Binder swaps against a Fastidiosibacteraceae PIN-family toxin

The target is a putative PIN-family toxin component of a toxin-antitoxin system from Fastidiosibacteraceae.

Target sequence: MPIKTQQEPAEIMKVVLDTNVVYSALYSKNGASYKILTTILAQETVITCISVSLICEYEAVLKRQFDHYFIDQFLRSYIDCSEKILIAYRYRPTGCDDKDEMVLEAAINAPADYLITHNVKDFKGAKSFNLEVVTPQQFLNVLKEINHG

Starting minibinder: MLSESELISKELRTFEARLKEKLKTDPEKRKRYEAFLSSPDKKRSKRKFKALSYLEVYHEIKEELQ

Structure prediction before any mutation:
């Protein structure tokens, strides 16, 4: 690193959560997805990022399986604490799953440091961007290295 | 007869009372709450605490209804 910043304690990390991570966190409190979501929400130094399309995807997927009143309350709170991303860069490779493209677009446009998903292989396109794609357990390991949680 | 979803919705309407009780009886939750009150970004920290609390209370209610 050619220059060293002198503002190290105020570093903010930006993340995007794939819908399957949020789903798993609501499904069971006993897995890595619940642990990572609660850890992120308990920390000042990690900011979740969303786009309109991503939140609409969250709502549609989650309301098929979970109580609608809870989903409304939870997503409202999640939006309130998240950074809202405008999509200036469309990344739509032909033949990709639309929901994966939407999640990747949010992460690229943030720009996020991490995209957290159970399906790392689905995001091979992230390699050409400065974006780390990790599982919830892998991100827990990242946070332990930072000593934040 | 209320469905599981209707029972969850009914119990979640007591969210504020449940949160107050947890802050009185759970030292770890109270410690987290007090830490975010001292945060440089108090507004975002308060919003995060609320999202976290909804998630925790939701799982509590699910366990109670089993």
């Amino acid at each position: 690193m050619p220059i060293k910043t002198q503002q190290e304690p105020a570093e903010i990390m930006k993340v995007v959560l794939d819908t399957n991570v949020v789903y798993s966190a609501l499904y069971s409190k006993n897995g890595a997805s619940y642990k990572i979501l609660t850890t992120i929400l308990a920390q000042e130094t990690v900011i979740t990022c969303i786009s309109v399309s991503l939140i609409c995807e969250y709502e549609a997927v989650l309301k098929r399986q979970f109580d609608h009143y809870f989903i409304d309350q939870f997503l409202r709170s999640y939006i309130d604490c998240s950074e809202k991303i405008l999509i200036a860069y469309r990344y739509r490779p032909t033949g990709c799953d639309d929901k994966d493209e939407m999640v990747l677009e949010a992460a690229i446009n943030a720009p996020a440091d991490y995209l957290i998903t159970h399906n790392v292989k689905d995001f091979k396109g992230a390699k050409s961007f400065n974006l780390e794609v990790v599982t919830p357990q892998q991100f827990l390991n990242v946070l332990k290295e930072i000593n934040h949680g | 007869m209320l469905s599981e979803s209707e029972l969850i919705s009914k119990e979640l309407r007591t969210f504020e009372a449940r949160l107050k009780e947890k802050l009185k009886t759970d030292p770890e939750k109270r410690k987290r709450y007090e830490a975010f009150l001292s945060s440089p970004d108090k507004k975002r920290s308060k919003r995060k605490f609320k999202a976290l609390s909804y998630l925790e209370v939701y799982h509590e209610i699910k366990e109670e209804l089993q």

All structures and binding changes here are computational predictions, not measurements.

1. S9→N + Y54→G + K62→N is a large predicted loss for binding. In the starting design, our first baseline, S9 on helix 1 hydrogen-bonds to target D67 and touches Y69. On binder helix 3, Y54 hydrogen-bonds to target Q73, and K62 to the backbone of target L26 and Y27. The variant can't be placed reliably. Glycine removes a ring and tends to weaken helices, and asparagine lacks lysine's reach, but the blame can't be divided.

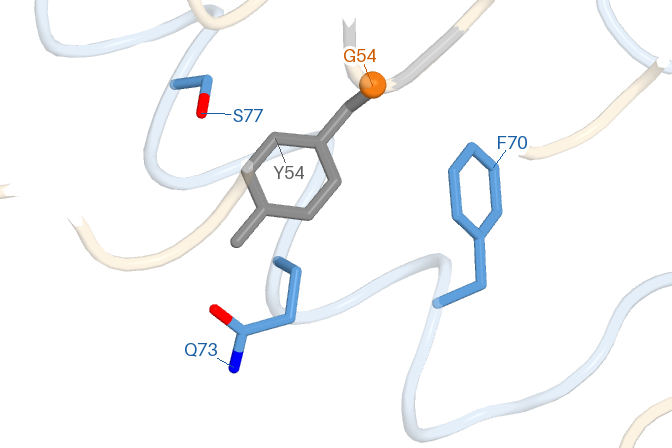
Y54→G near target F70, Q73 and S77, with the old side chain gray, the new one orange and target residues blue. Dashes in these pictures mark polar contacts in a single prediction; the text follows the consensus of the predictions, so the two can differ.

2. The Y58→V change seems to hurt predicted binding badly. Binder Y58, on helix 3, rests against target F70, and with valine there is no dependable model of the complex. Both side chains can make hydrophobic contacts, but valine probably can't replace the broad surface that one aromatic ring offers another.

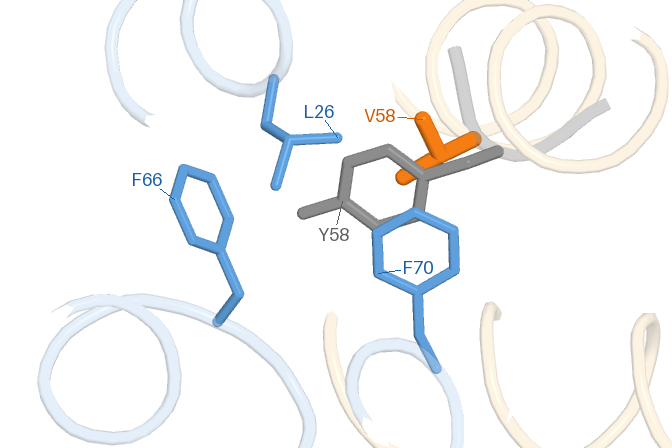
Y58→V with target L26, F66 and F70.

3. According to the prediction, S45→T makes the binder worse at holding the target. Serine and threonine at this helix 3 position both hydrogen-bond to target E44, so the contacts don't explain the drop. Threonine's extra branch may sit less comfortably in the helix, though that is a guess. Serine stays.

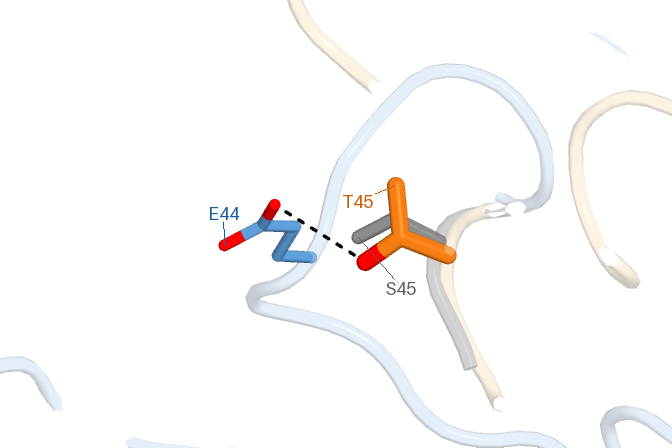
S45→T beside target E44.

4. Variant K46→M is predicted to be strongly affinity-enhancing. Neither lysine nor methionine at this spot on helix 3 makes a lasting contact with the target, so any explanation is indirect. The binder's stretch from R44 to K50 is crowded with positive charges, and replacing one with a neutral, helix-friendly residue might steady it. The K46→M variant becomes the baseline.

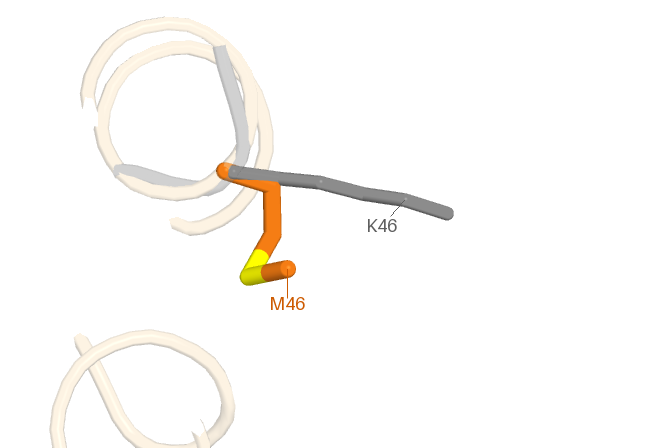
K46→M, with no target residue close enough to be drawn.

5. Per the model, R13→N + F36→L + K48→E probably lowers affinity a great deal. In the baseline, R13 on helix 1 leans on target Y69, and F36 on helix 2 touches target A42. K48, on helix 3, hydrogen-bonds to the backbone of target I40, Q43 and V46 while lying against L41 and C81. No trustworthy pose emerges for the variant. Glutamate can't donate those bonds, which makes it a suspect, though the other swaps may contribute.

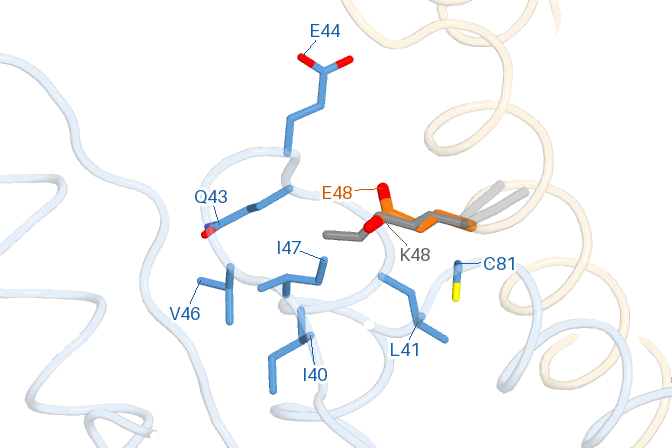
K48→E among target I40, L41, Q43, V46 and C81.

6. K48→D alone is a large loss for computed binding. The binder's aspartate only grazes target L41, Q43 and C81, and the lysine's backbone hydrogen bonds are gone. Binder R44 picks up bonds to the backbone of target E44 and V46, without rescuing the result. This site appears to want a long side chain that delivers a positive, hydrogen-donating tip to backbone carbonyls. Aspartate is short and negative.

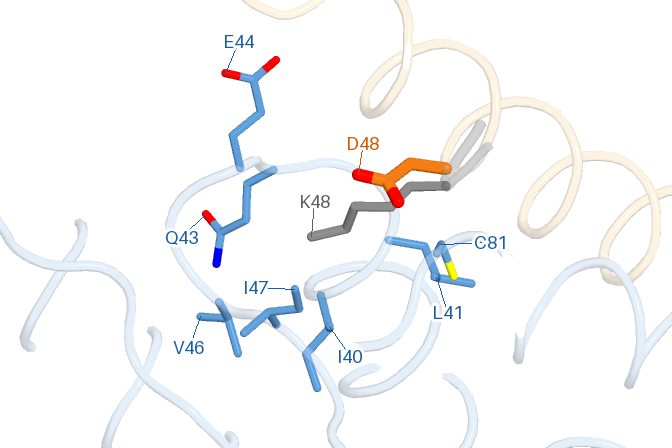
K48→D among target I40, L41, Q43, V46 and C81.

7. The S39→N change seems to hurt a lot in the model. Binder S39 sits in the loop before helix 3 and hydrogen-bonds to target E44. Asparagine still touches E44 but loses the bond. An amide can donate to a carboxylate in principle, so the likely problem is geometry, with serine's short hydroxyl better placed for the job.

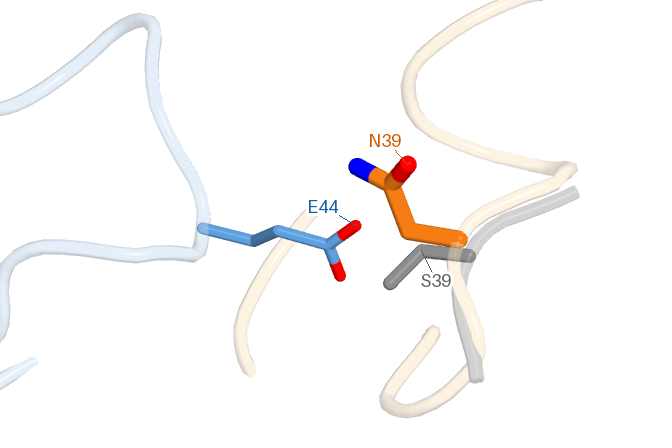
S39→N beside target E44.

8. According to the prediction, Y58→I leaves the binder much worse at holding the target. Isoleucine keeps a contact with target F70, and binder Y54 now touches that ring too, yet this doesn't make up for the tyrosine. Together with the valine result, it suggests that a branched aliphatic side chain is a poor substitute for a flat ring here.

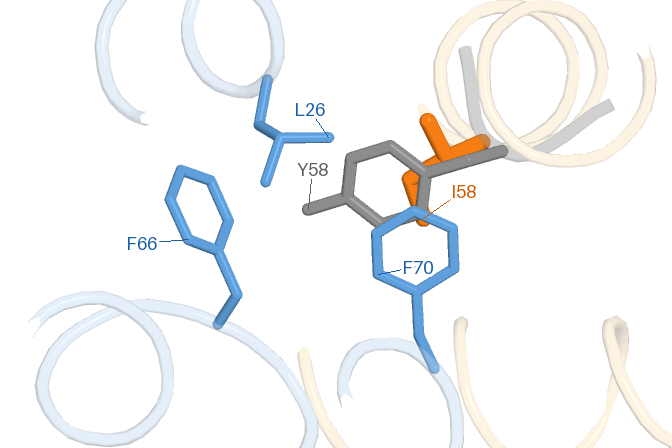
Y58→I with target L26, F66 and F70.

9. Variant A51→E + L52→Y + E63→Y comes out as strongly affinity-lowering in the calculation. All three sit on binder helix 3. In the baseline, A51 fits against target L41 and S77, L52 covers target T38, L41 and A42, and E63 forms a salt bridge with target K29. The variant's placement is too uncertain to give new contacts. Charge beside a hydrophobic patch, crowding and a lost ion pair are all plausible causes.

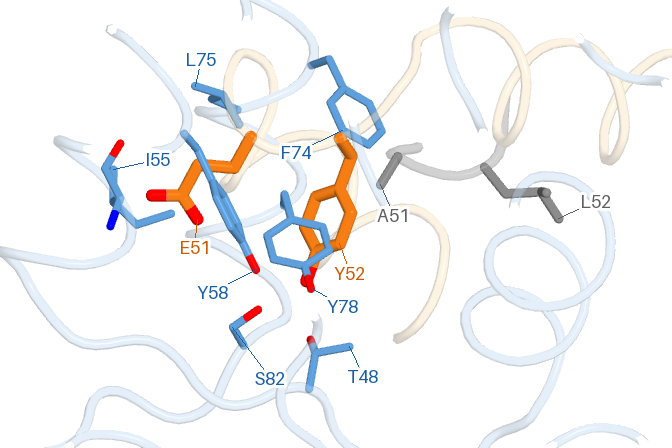
A51→E + L52→Y, with the variant laid onto the earlier design's pose and target residues including F74, L75, Y78 and S82 drawn.

10. Per the model, Y54→N probably lowers affinity sharply. Binder Y54 both lies against target Q73 and hydrogen-bonds to it, whereas the asparagine variant yields no convincing complex. Being polar doesn't appear to be enough. Tyrosine carries its hydroxyl at the far end of a ring, and asparagine offers neither that reach nor that surface.

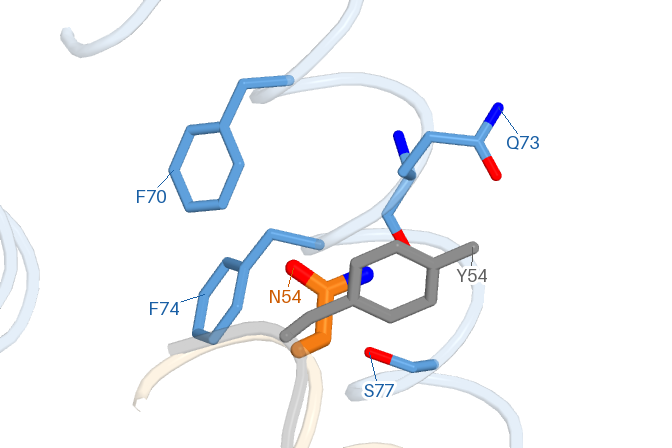
Y54→N with target F70, Q73, F74 and S77.

11. L12→D + R44→M + Y54→W is a large predicted loss for binding. On helix 1, L12 touches target Y69 and F70, while aspartate hydrogen-bonds to Y69 and gives up F70. On helix 3, position 44 shifts from target I47 to C81, and W54 contacts target F70 and Q73 without tyrosine's hydrogen bond. Binder R13 also loses target Y69, and binder K48 its bond to target I40. Putting a charge against aromatic rings looks costly, but no swap is isolated.

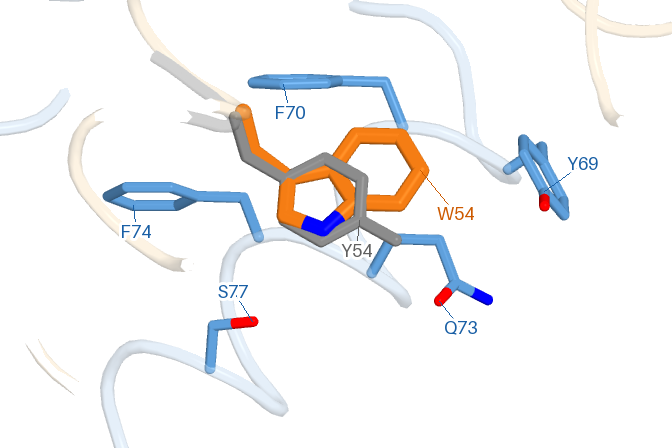
Y54→W with target Y69, F70, Q73, F74 and S77.

12. The L12→K + S39→K + K48→L change seems to hurt modelled binding severely. No reliable pose is found, so we only know what is removed: binder L12's hydrophobic contact with target Y69 and F70, the S39 hydroxyl that bonds to target E44, and the K48 amine that bonds to the target backbone. Leucine can't donate side-chain hydrogen bonds, which fits the earlier results at 48, though any of the three swaps could matter.

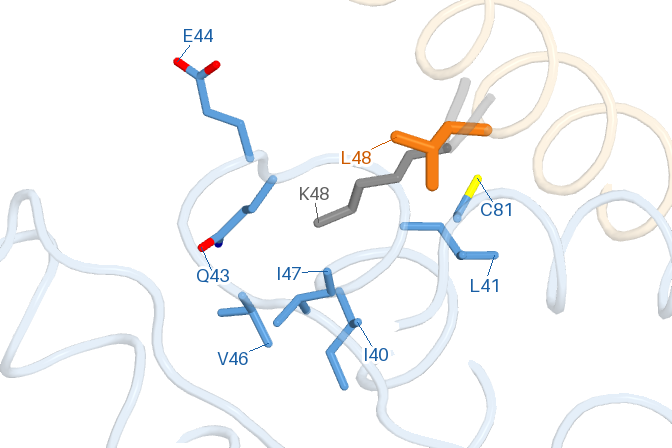
K48→L among target I40, L41, Q43, V46 and C81.

13. According to the prediction, R47→A makes the binder better at holding the target. Arginine on helix 3 touches target D80 and C81, with no salt bridge to D80, and alanine keeps both contacts. Binder R32, F36 and R44 gain contacts with target A42, E44 and C81, respectively. Trimming the bulky side chain may let the surrounding surface settle closer. R47→A joins K46→M in the baseline.

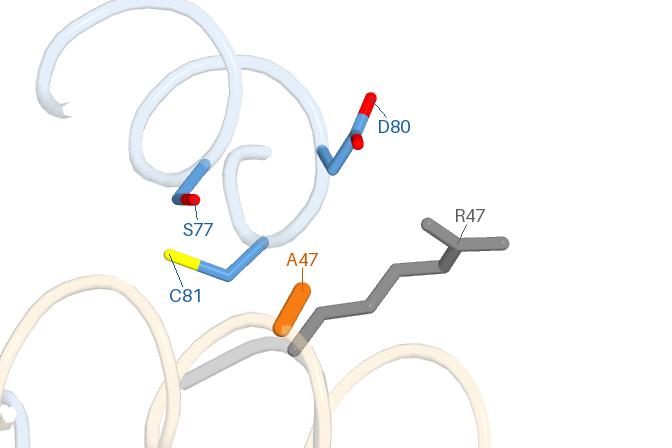
R47→A near target S77, D80 and C81.

14. Variant A47→S is predicted to be roughly affinity-preserving. The binder's serine touches target D80 and C81 just as alanine does, and its hydroxyl finds no hydrogen bond across the interface. Small size seems to count for more than polarity here. With no clear gain, the baseline keeps alanine.

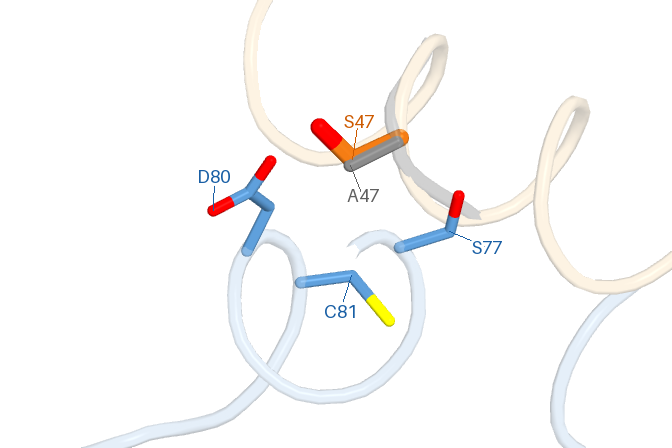
A47→S near target S77, D80 and C81.

15. Per the model, K62→R probably does little to affinity. Near the end of binder helix 3, arginine makes the same hydrogen bonds as lysine to the backbone of target L26 and Y27. Both are long, positive donors, and these carbonyls apparently accept either one. The baseline retains lysine.

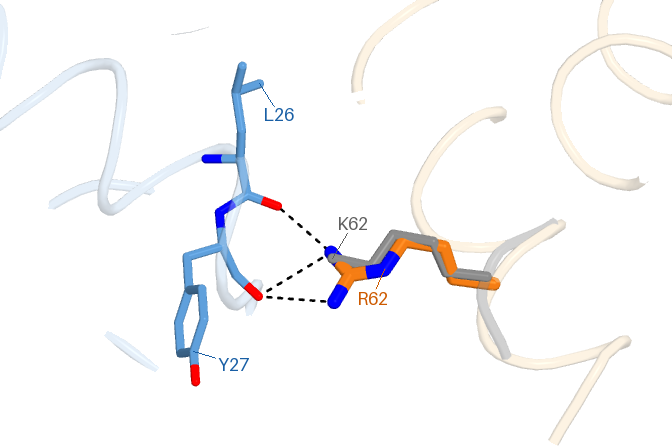
K62→R beside target L26 and Y27.

16. L52→T is a large loss for predicted binding. Binder L52 spans target T38, L41 and A42, while threonine just brushes the first two. The effects spread: binder A51 loses target L41, K48 its bond to target I40, and F36 its contact with target E44. A new contact between binder L55 and target F74 doesn't compensate. Leucine probably fills this largely hydrophobic patch in a way that also seats its neighbors.

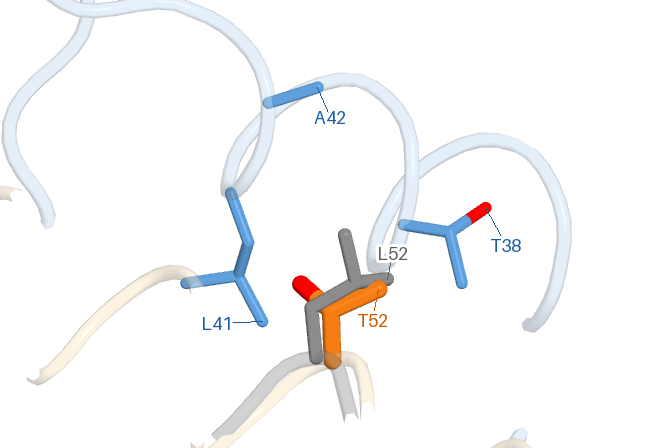
L52→T against target T38, L41 and A42.

17. The Y58→V change, now made on the baseline carrying M46 and A47, again seems to hurt predicted binding badly. This time valine is modelled touching target F70, while binder K50 loses its contact with target S77. As with isoleucine, merely reaching F70 appears insufficient, and the gains elsewhere don't make the tyrosine dispensable.

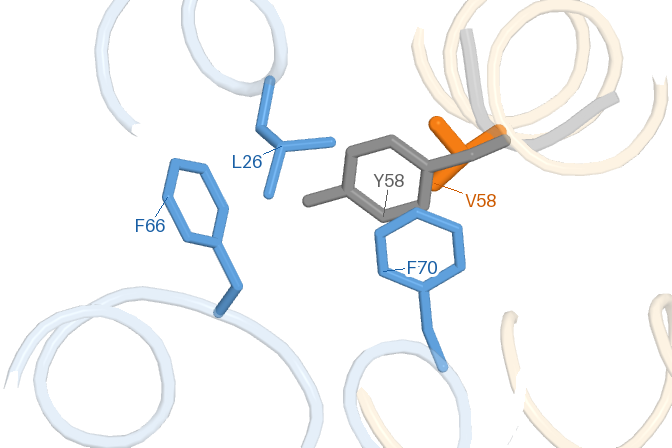
Y58→V with target L26, F66 and F70.

18. According to the prediction, S5→H + R32→M + E63→D makes the binder better at holding the target. On helix 1, S5 hydrogen-bonds to target D67, whereas histidine bonds to the backbone of target Q65 and lies against F66 and D67. M32 on helix 2 keeps arginine's contact with target A42, and D63 keeps the salt bridge to target K29 with less side-chain contact. Histidine's wider footprint is an appealing explanation, but the credit belongs to the set. All three enter the baseline.

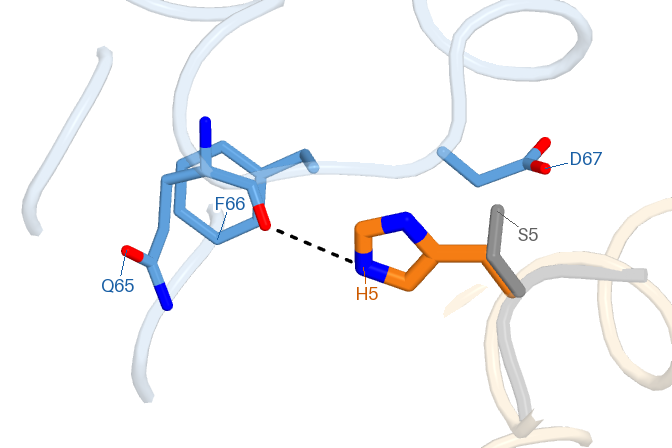
S5→H near target Q65, F66 and D67.

19. Variant K50→Y is computed to be about affinity-preserving. Lysine on helix 3 rests against target S77, which tyrosine hardly reaches, and binder Y54 loses its hydrogen bond to target Q73. Those losses barely register, suggesting that Y54's value may lie more in its ring and fit than in that one bond. The swap isn't kept.

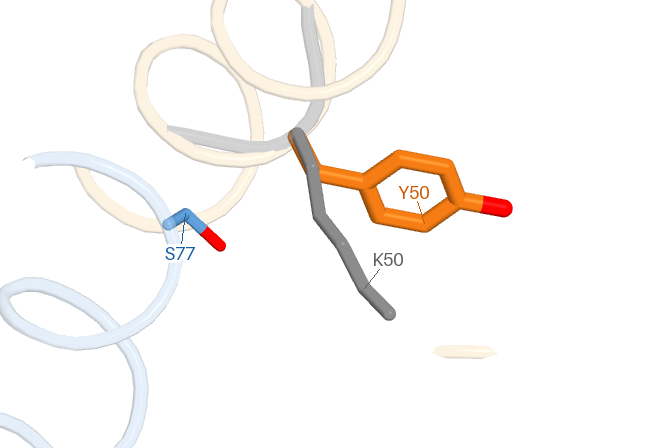
K50→Y beside target S77.

The best design is the one from trial 18, carrying S5→H + R32→M + K46→M + R47→A + E63→D. It has a confidently modelled interface and is predicted to bind far better than the starting design.

Final sequence: MLSEHELISKELRTFEARLKEKLKTDPEKRKMYEAFLSSPDKKRSMAKFKALSYLEVYHEIKDELQ

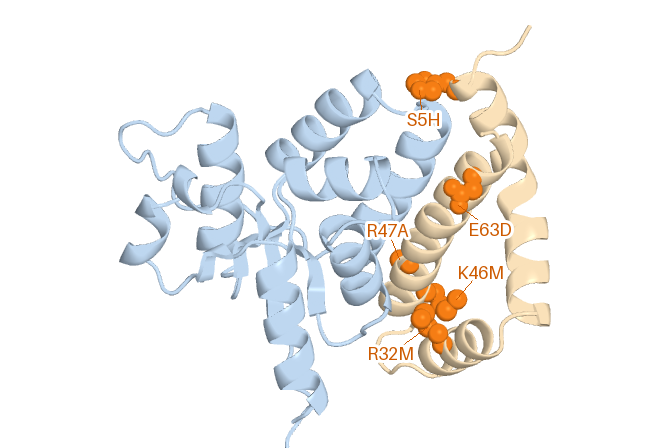
The final complex, with the target pale blue, the binder pale orange and side chains that differ from the start shown as orange spheres.

The predictions favor a binder whose helix 3 carries most of the interface. They favor lysine at 48 to bond with the backbone of target I40, Q43 and V46, leucine at 52 over target T38, L41 and A42, and tyrosines at 54 and 58 against target Q73 and F70. Serines at 39 and 45 suit target E44. Position 47 does best small, position 46 prefers methionine to lysine despite lacking a steady contact, and 62 takes lysine or arginine. Position 50 tolerates tyrosine.

Support is less direct for H5, M32 and D63, which arrive together, and for L12 and A51, which are only changed in combinations. Binder L55 and H59 both contact target Y34 and its surroundings but are never varied.

The model disfavors an acid at 48, threonine at 52, asparagine at 54, branched aliphatic residues at 58, and even modest enlargement of either serine facing target E44.